# Reading a Helical Binder Against a Bacterial Molecular Chaperone

The target is a bacterial molecular chaperone; the sequence used here may be one domain of it.

Target sequence: MDLLSKKILAELEHMQQAGRLLRNMSLARMLPMDSGGWQPPLDVYEGEDEFYIYCDLAGADRDSLSVIAEEHRVRISGRRQLPPRHAIVCVHQLEIELGPFNRVVSLPAAIDVDRVTSAYQQGMLIITMPKKQRKSKVNIRITPGE

Starting binder sequence: SIVEKIKKHKKEVAKIAGLENSKYVKEYLKAADKLIYVLENGSGEEAEKIALENLEIMKKAWRKVLGEIYKKMHGLN

Modelled complex:
């Protein structure tokens, strides 16, 4: 592929990415939150008694954040919008995902949905999910005879 | 091919709702047509120069089209 062809291809891909990001923001406003939107990046960690999710949601609208926990999965949804500026007359580059977002995380063991907690700190959504406890031993009390 | 990719993006740009009369959309489409023509029919140093000129026109016009879309999405006119 000659130098001209490589330059044309690179510019087209850049143009298409920017257009796609803007269109996805616009189209997602017309769709239900749980069926569309971008997927925030996240990590899932497992300790002995808990799972942890760290989800990168810098700039998200805190009032729109929703965490729905089920025994084996967690759904994260909300909206991220940057303040508009009247002075903007052109866009040179877009890489930041904006608009509604939705992510579902499957977990390898059951969690205690009533004890799930979350916090949004400095743009990071942190979800703590205690594992569902199972009894491994039962102490049977022997009543003394009379 | 590259020509087919340019033609595809032209169709997408021409269909942007609310920008049917945008001068920047028109500038993009015109430069894209010239680029397609030169890629299909030209050769040598002069054809390469014309291709690069129209690619630059397309890039600048597209950035303005994105600005128009941005304003529409935020209710800014």

Structures and binding effects alike are computed here; none has been measured.

## Helix 3 and the target's first helix

What happens if three positions along the binder's helix 3 change together, as E48W/L55K/W62F? This mutant is a poorer predicted binder, so the incumbent stays. In the incumbent, Glu48 packs against the target's Leu4, Leu55 lies across Lys7, Ile8 and Glu11, and the side chain of Trp62 hydrogen-bonds to the backbone of Met15 while packing on Met15 and Gly19. The mutant gets no reliable predicted placement, so its new contacts can't be read. One plausible cost is the Trp62 hydrogen bond, which Phe has no polar group to make.

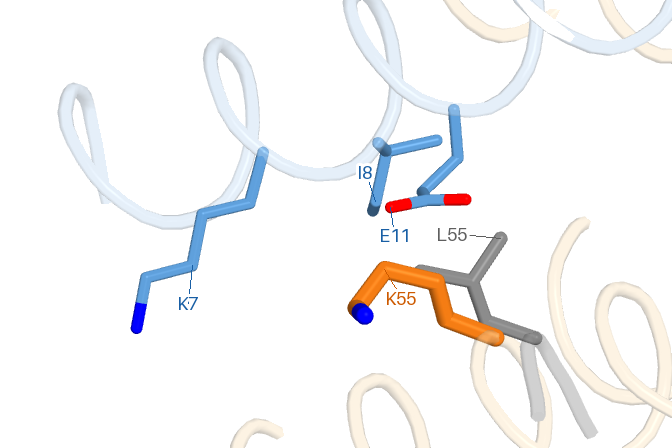
The L55K swap near target residues Lys7, Ile8 and Glu11, with the old side chain in gray, the new one in orange and the target's residues in blue. These views use one predicted model apiece and draw its polar contacts as dashes; the discussion ignores those that don't recur across predictions.

Can the binder do without a histidine on helix 1 and a hydroxyl on helix 3, as in H9M/I16S/Y70F? The prediction calls this harmless, and the incumbent is kept. Met9 holds the target's Met15 and Gln16 and adds Leu12. Position 16 has no steady target contact before or after. Phe70 gives up Pro84 and the side-chain hydrogen bond to the backbone of Arg85, but keeps Ile88 and gains Met25. Perhaps the added nonpolar contact offsets the lost hydrogen bond.

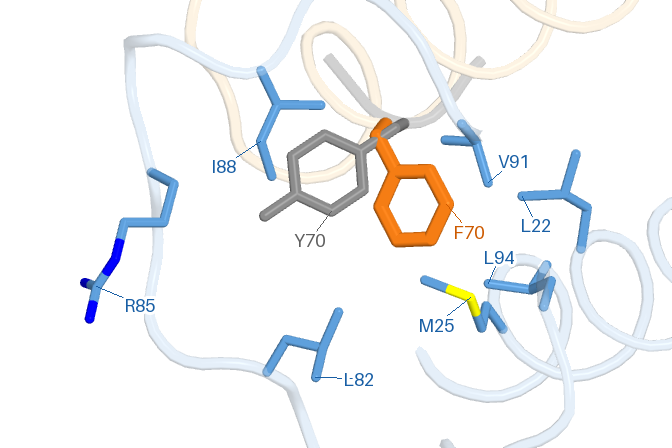
The Y70F swap among target residues Leu22, Met25, Leu82, Arg85, Ile88, Val91 and Leu94.

How does helix 3 cope with longer side chains, in L55R/K64M/G67M? It comes out level with the incumbent, which remains in place. Arg55 still packs on the target's Lys7 and Ile8, loses Glu11, and its side chain hydrogen-bonds to the backbone of Lys7. Met64 has no steady contact, while Met67 reaches Ile88, Val89, Cys90 and Val91, which Gly67 only grazed. The whole binder shifts, however, and Lys59 loses its salt bridge with Glu11, as Arg63 does its backbone pairing with Val91. New contacts and lost ones may roughly cancel.

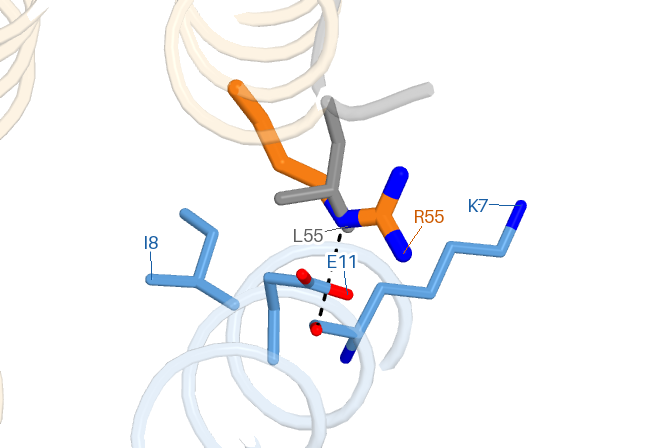
The L55R swap beside target residues Lys7, Ile8 and Glu11.

## From helix 1 to the far end of helix 3

Would I6L/Y28D/M73Y, one swap on each helix, disturb the binding? It is predicted to be harmless, with no gain to carry forward. Leu6 packs on the target's Leu12 just as Ile6 did, and Asp28 loses a light touch on Met15. Met73 had packed on Leu22 and Met25, with a backbone hydrogen bond to Arg29; Tyr73 keeps Met25 and instead packs on and hydrogen-bonds with Gln81. Tyr is both aromatic and polar, which may let it suit this mixed spot.

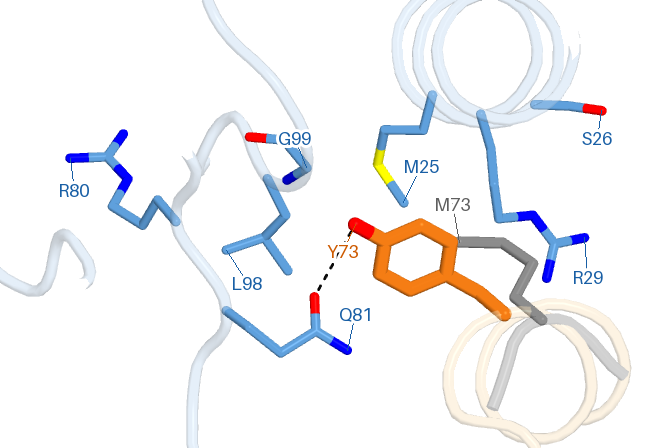
The M73Y swap near target residues Met25, Ser26, Arg29, Arg80, Gln81, Leu98 and Gly99.

Is there room for polar groups at the edge and an aromatic ring in the middle, as in L39Q/E48N/L55F? The mutant comes out behind in the prediction, and the incumbent stands. Leu39, on helix 2, had packed on the target's Ile8, Glu48 on Leu4, and Leu55 on Lys7, Ile8 and Glu11. No dependable arrangement is predicted for the replacements. Gln39 would put a polar group against greasy Ile8, a possible cost, though the three swaps can't be separated.

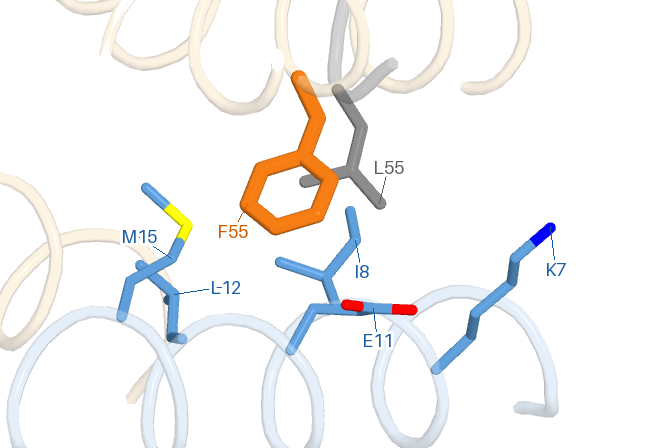
The L55F swap near target residues Lys7, Ile8, Glu11, Leu12 and Met15.

What if the ring at 55 is paired with a more flexible side chain at 66, as L55F/L66M? This too is a poorer predicted binder, and neither swap is kept. Leu66, further along helix 3, had packed on the target's Ala18, Leu22 and Val91. The mutant's pose is too uncertain to show what Met66 or Phe55 touches. Phe is bulkier and stiffer than Leu, so it may fit less easily beside Ile8.

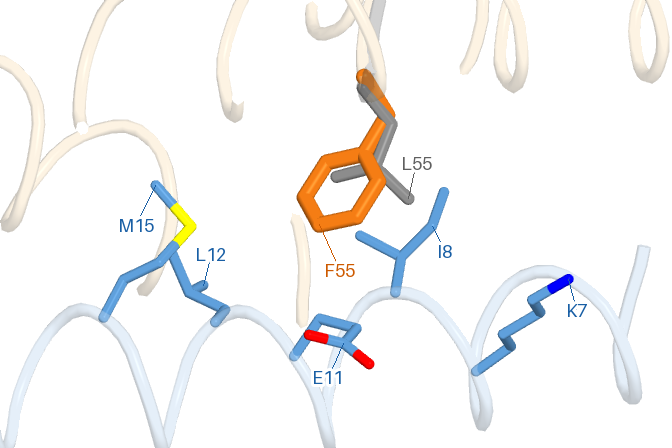
The L55F swap, in this mutant paired with L66M, near target residues Lys7, Ile8, Glu11, Leu12 and Met15.

## The lysines and the 81–98 segment

Can three lysines give way to larger or greasier residues, in K5I/K59Y/K71W? The prediction marks this as harmful, so all three lysines remain. On helix 1, Lys5 had packed on the target's Leu9; on helix 3, Lys59 formed a salt bridge with Glu11, and Lys71 brushed His86, Ile88 and Val89. The model can't place the mutant with confidence. Tyr59 has no positive charge to offer Glu11, which may be part of the loss.

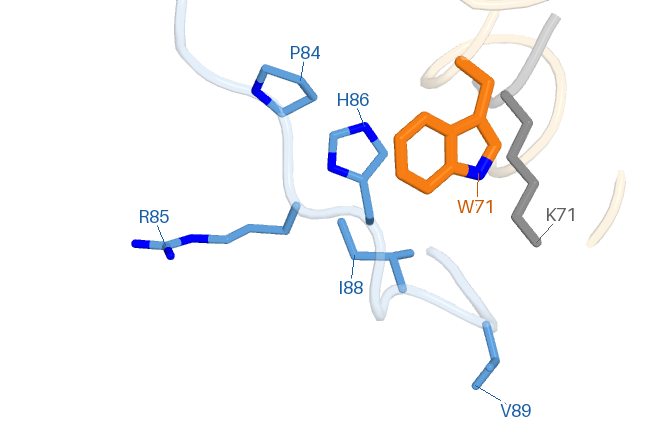
The K71W swap near target residues Pro84, Arg85, His86, Ile88 and Val89.

And L35W/K64Q/L66T, with a large ring on helix 2 and two more polar residues on helix 3? It is predicted to be far worse, and the incumbent is untouched. Leu35 had only grazed the target's Ile8, and Lys64 only Val89 and Cys90, but Leu66 was packed among Ala18, Leu22 and Val91. The new contacts are unresolved. Thr is shorter than Leu and may fill that greasy site poorly, though Trp35 and Gln64 could share the blame.

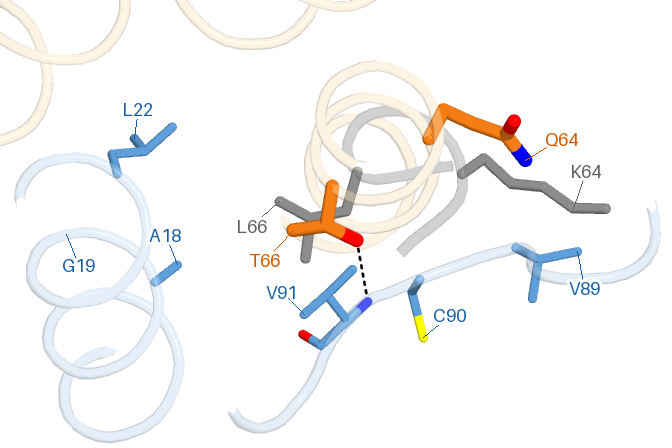
The L66T and K64Q swaps near target residues Ala18, Gly19, Leu22, Val89, Cys90 and Val91.

Does Phe55 fare better if a neighbor on helix 3 is trimmed, as L55F/M58A? No: the mutant is a poorer predicted binder, and both swaps are dropped. Met58 had merely skimmed the target's Met15, whereas Leu55 packed on Lys7, Ile8 and Glu11. Again no trustworthy pose emerges. Phe55 has now appeared in three poorer mutants with different partners, which casts suspicion on its bulk without isolating it.

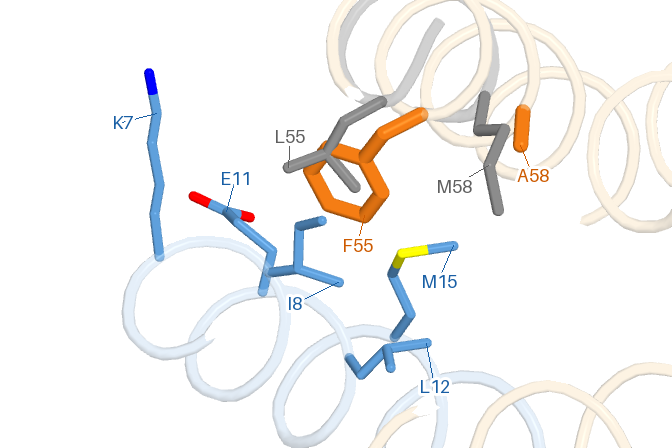
The L55F and M58A swaps near target residues Lys7, Ile8, Glu11, Leu12 and Met15.

Could a polar residue at 66 work beside a larger ring at 69, as L66Q/I69F? The pair comes out even with the incumbent, which is retained. Gln66 leaves the target's Ala18 and Leu22, packs on Val89 and Cys90, and its side chain hydrogen-bonds to the backbones of Val89 and Val91. Phe69 keeps Leu22 and adds Met25 and Leu94. Against that, Arg63 loses its backbone pairing with Val91 and its hydrogen bond with His92. The gains may pay for those losses.

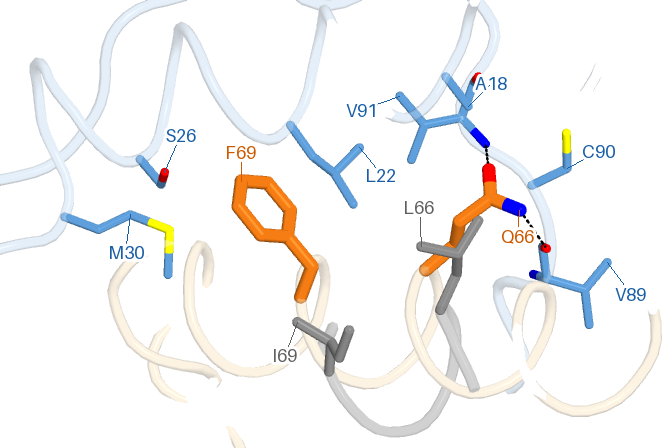
The L66Q and I69F swaps near target residues Ala18, Leu22, Ser26, Met30, Val89, Cys90 and Val91.

## Gly67 and its surroundings

What does I16M/G67A do, adding one methyl group on helix 3 and reshaping a helix 1 side chain? It comes out ahead in the prediction and becomes the new incumbent, with Met16 and Ala67 carried forward. Position 16 still has no steady target contact. Gly67 had brushed Val89, Cys90 and Val91; Ala67 packs on Ile88, Val89 and Cys90. That small nonpolar addition may help, but the swaps were made together, and Ile6 and Leu35 also gain contact with the target's Ile8.

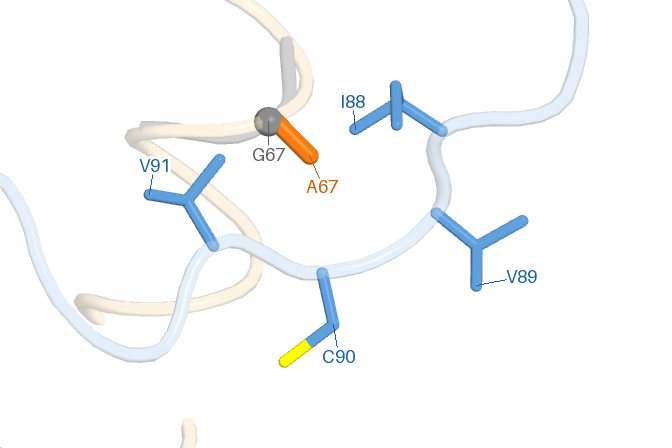
The G67A swap near target residues Ile88, Val89, Cys90 and Val91.

With those in place, does K5R/I69V/Y70N keep the gain? It is predicted to be harmful, so the incumbent holds. Lys5 had packed on the target's Leu9, Ile69 on Leu22, and Tyr70 on Ile88, with a side-chain hydrogen bond to the backbone of Arg85. The mutant's own contacts are too uncertain to describe. Asn70 lacks the aromatic ring that Tyr lays on Ile88, a likely cost, though Arg5 and Val69 can't be cleared.

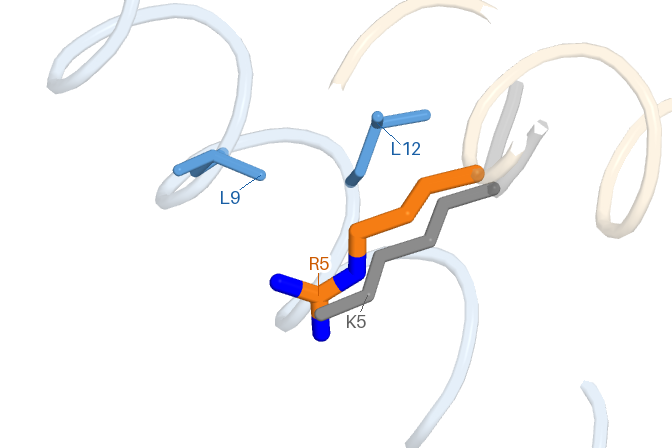
The K5R swap near target residues Leu9 and Leu12.

## Around Glu11, Met15 and Val91

What if helix 1 gets a greasy residue while charge moves one step along helix 3, in H9I/W62R/R63Q? This is a far better predicted binder, and all three swaps join the incumbent. Ile9 holds the same target residues as His9: Leu12, Met15 and Gln16. Trp62's side-chain hydrogen bond to the backbone of Met15 disappears, but Arg62 packs on Glu11, His14 and Met15 and forms a salt bridge with Glu11. Gln63 keeps the backbone pairing with Val91 and a hydrogen bond with His92. The opposite charges of Arg62 and Glu11 offer a plausible reason, although the three swaps arrive together.

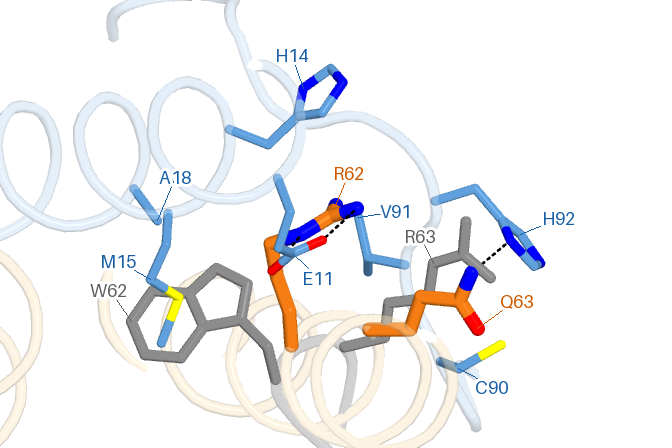
The R63Q and W62R swaps near target residues Glu11, His14, Met15, Ala18, Cys90, Val91 and His92.

Does it matter if a charge leaves helix 1 and another appears on helix 3, as K5I/L52E? The prediction says it is harmless, and the incumbent is unchanged. Ile5 packs on the target's Leu9 and Leu12, which Lys5 only grazed. Glu52 just skims Leu4 and Lys7, where Leu52 had packed on Leu4. Better nonpolar contact at 5 may balance the thinner contact at 52.

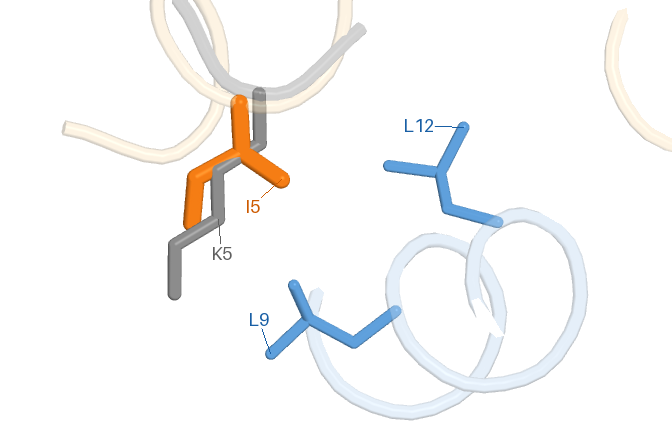
The K5I swap near target residues Leu9 and Leu12.

Can K5S/L55R/M73E, three more polar side chains, hold on? Its predicted binding is far worse, and the incumbent remains. Ser5 grazes the target's Leu9 and Leu12 much as Lys5 did, and Arg55 packs on Lys7 and Ile8 while its side chain hydrogen-bonds to the backbone of Lys7. Glu73 still packs on Met25 and Leu98, but the backbone hydrogen bond to Gln81 is gone. A negative charge against those two greasy residues is a likely penalty, though not an isolated one.

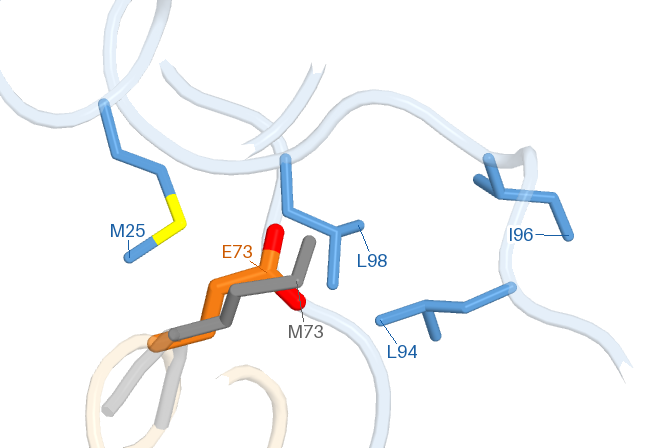
The M73E swap near target residues Met25, Leu94, Ile96 and Leu98.

How about K10M/L52E/Q63V, which adds grease at two positions and charge at a third? The mutant is predicted to be helpful, and it becomes the incumbent with all three swaps. Met10 packs on the target's Met15, where Lys10 had no steady contact. Glu52 only skims Leu4 and Lys7. Val63 loses the hydrogen bond with His92, yet packs on Cys90, Val91 and His92 and keeps the backbone pairing with Val91. Nonpolar Val may suit Cys90 and Val91 better than Gln does; Met10 may contribute as well.

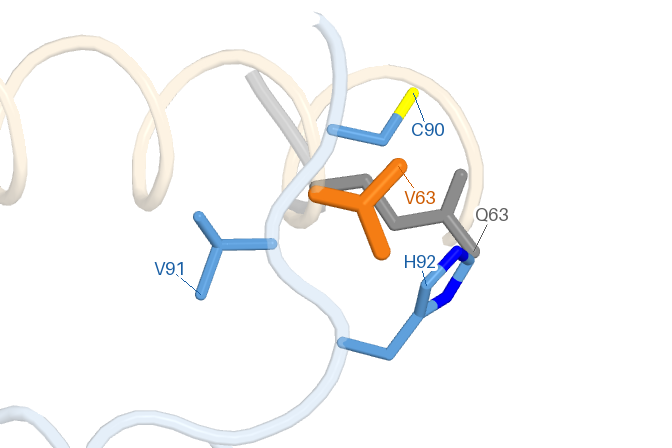
The Q63V swap near target residues Cys90, Val91 and His92.

## The outer positions

Would I2M/M58Y, near the start of helix 1 and midway along helix 3, tighten the fit? It comes out behind in the prediction, so Ile2 and Met58 stay. Met2 keeps the target's Ile8 but trades Leu12 for Leu9, and Tyr58 packs on Glu11, which Met58 only brushed. Elsewhere, Met16 loses Arg23, Tyr28 loses Met15 and Leu55 loses Glu11. Those scattered losses may matter, but the contacts give no clear explanation.

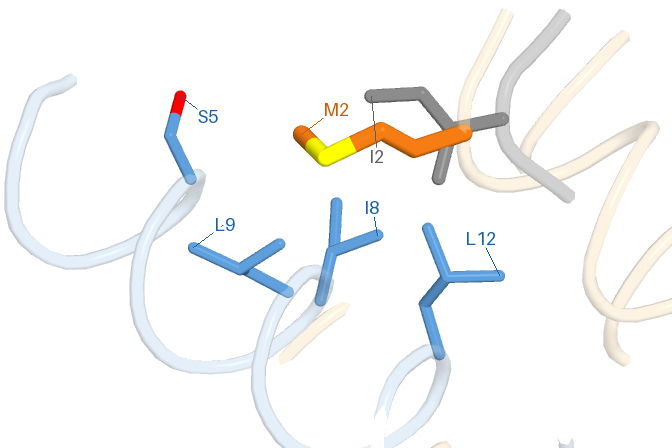
The I2M swap near target residues Ser5, Ile8, Leu9 and Leu12.

Does helix 3 care about the shape at 55 or the charge at 52, in E52H/L55I? Apparently not much: the mutant matches the incumbent in predicted binding, and nothing is carried forward. Ile55 packs on the target's Lys7, Ile8 and Glu11, just as Leu55 does. His52 packs on Leu3, Leu4 and Lys7 and hydrogen-bonds with Lys7. Leu and Ile are similar in size and greasiness, which fits the result at 55; why the added contacts of His52 bring no gain is unclear.

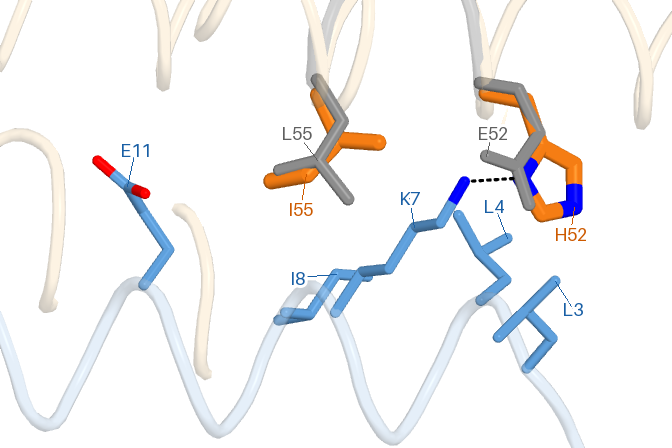
The L55I and E52H swaps near target residues Leu3, Leu4, Lys7, Ile8 and Glu11.

And if every helix receives a nonpolar residue, as I9L/Y28F/E52L? This is predicted to be harmless, and the incumbent is kept. Leu9 packs on the target's Met15 and Gln16, as Ile9 does. Phe28 keeps its packing on Glu11 and Met15 without Tyr28's hydrogen bond to Glu11. Leu52 packs on Leu3, Leu4 and Lys7, while Leu55 loses Glu11. The retained nonpolar packing may explain why so little changes.

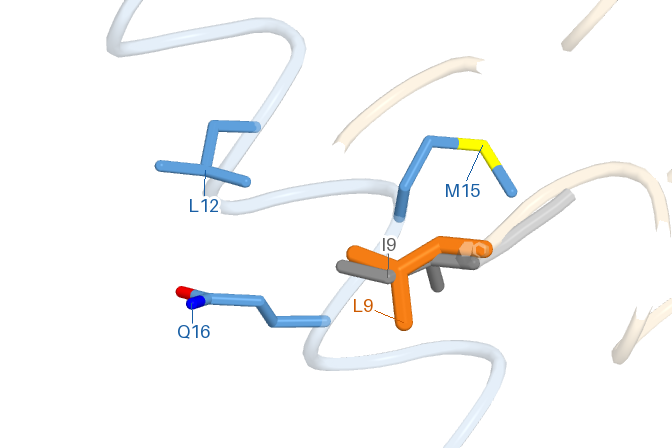
The I9L swap near target residues Leu12, Met15 and Gln16.

## What this target wants from a binder

The best predicted design is the incumbent carrying H9I/K10M/I16M/L52E/W62R/R63V/G67A relative to the start, and its computed binding is far better than the starting design's.

Final binder sequence: SIVEKIKKIMKEVAKMAGLENSKYVKEYLKAADKLIYVLENGSGEEAEKIAEENLEIMKKARVKVLAEIYKKMHGLN

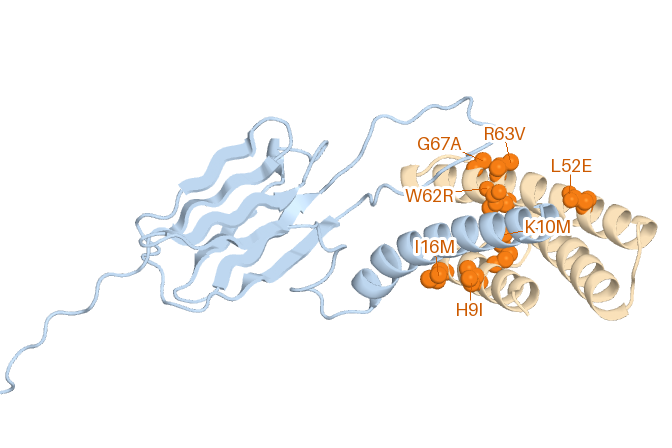
The whole final complex, with the target in pale blue, the binder in pale orange and the side chains that differ from the start as orange spheres.

The predictions favor a greasy helix 1 against the target's first helix. Ile2 and Ile6 cover Leu12, and Ile9 and Met10 meet Met15. Position 9 accepts Met, Ile or Leu. Glu12 keeps a salt bridge with Arg23 and was never varied.

On helix 3, they favor Leu or Ile at 55. Phe there appears only in poorer mutants, and Arg gives mixed results, always with other swaps. Arg62, facing Glu11, and Val63, against Cys90 and Val91, both belong to improved designs, as does small Ala67. Leu66 looks like a sound choice: Gln is tolerated in one pairing, while Thr appears in a far poorer mutant.

Near the end of helix 3, an aromatic residue suits position 70, and Met or Tyr suits 73. Position 52 is permissive, taking Leu, Glu or His with little change.

What the predictions advise avoiding is a negative charge at 73, Asn at 70 and bulky Phe at 55. Each of these warnings comes from combined swaps, so each remains a strong suspicion rather than a settled rule.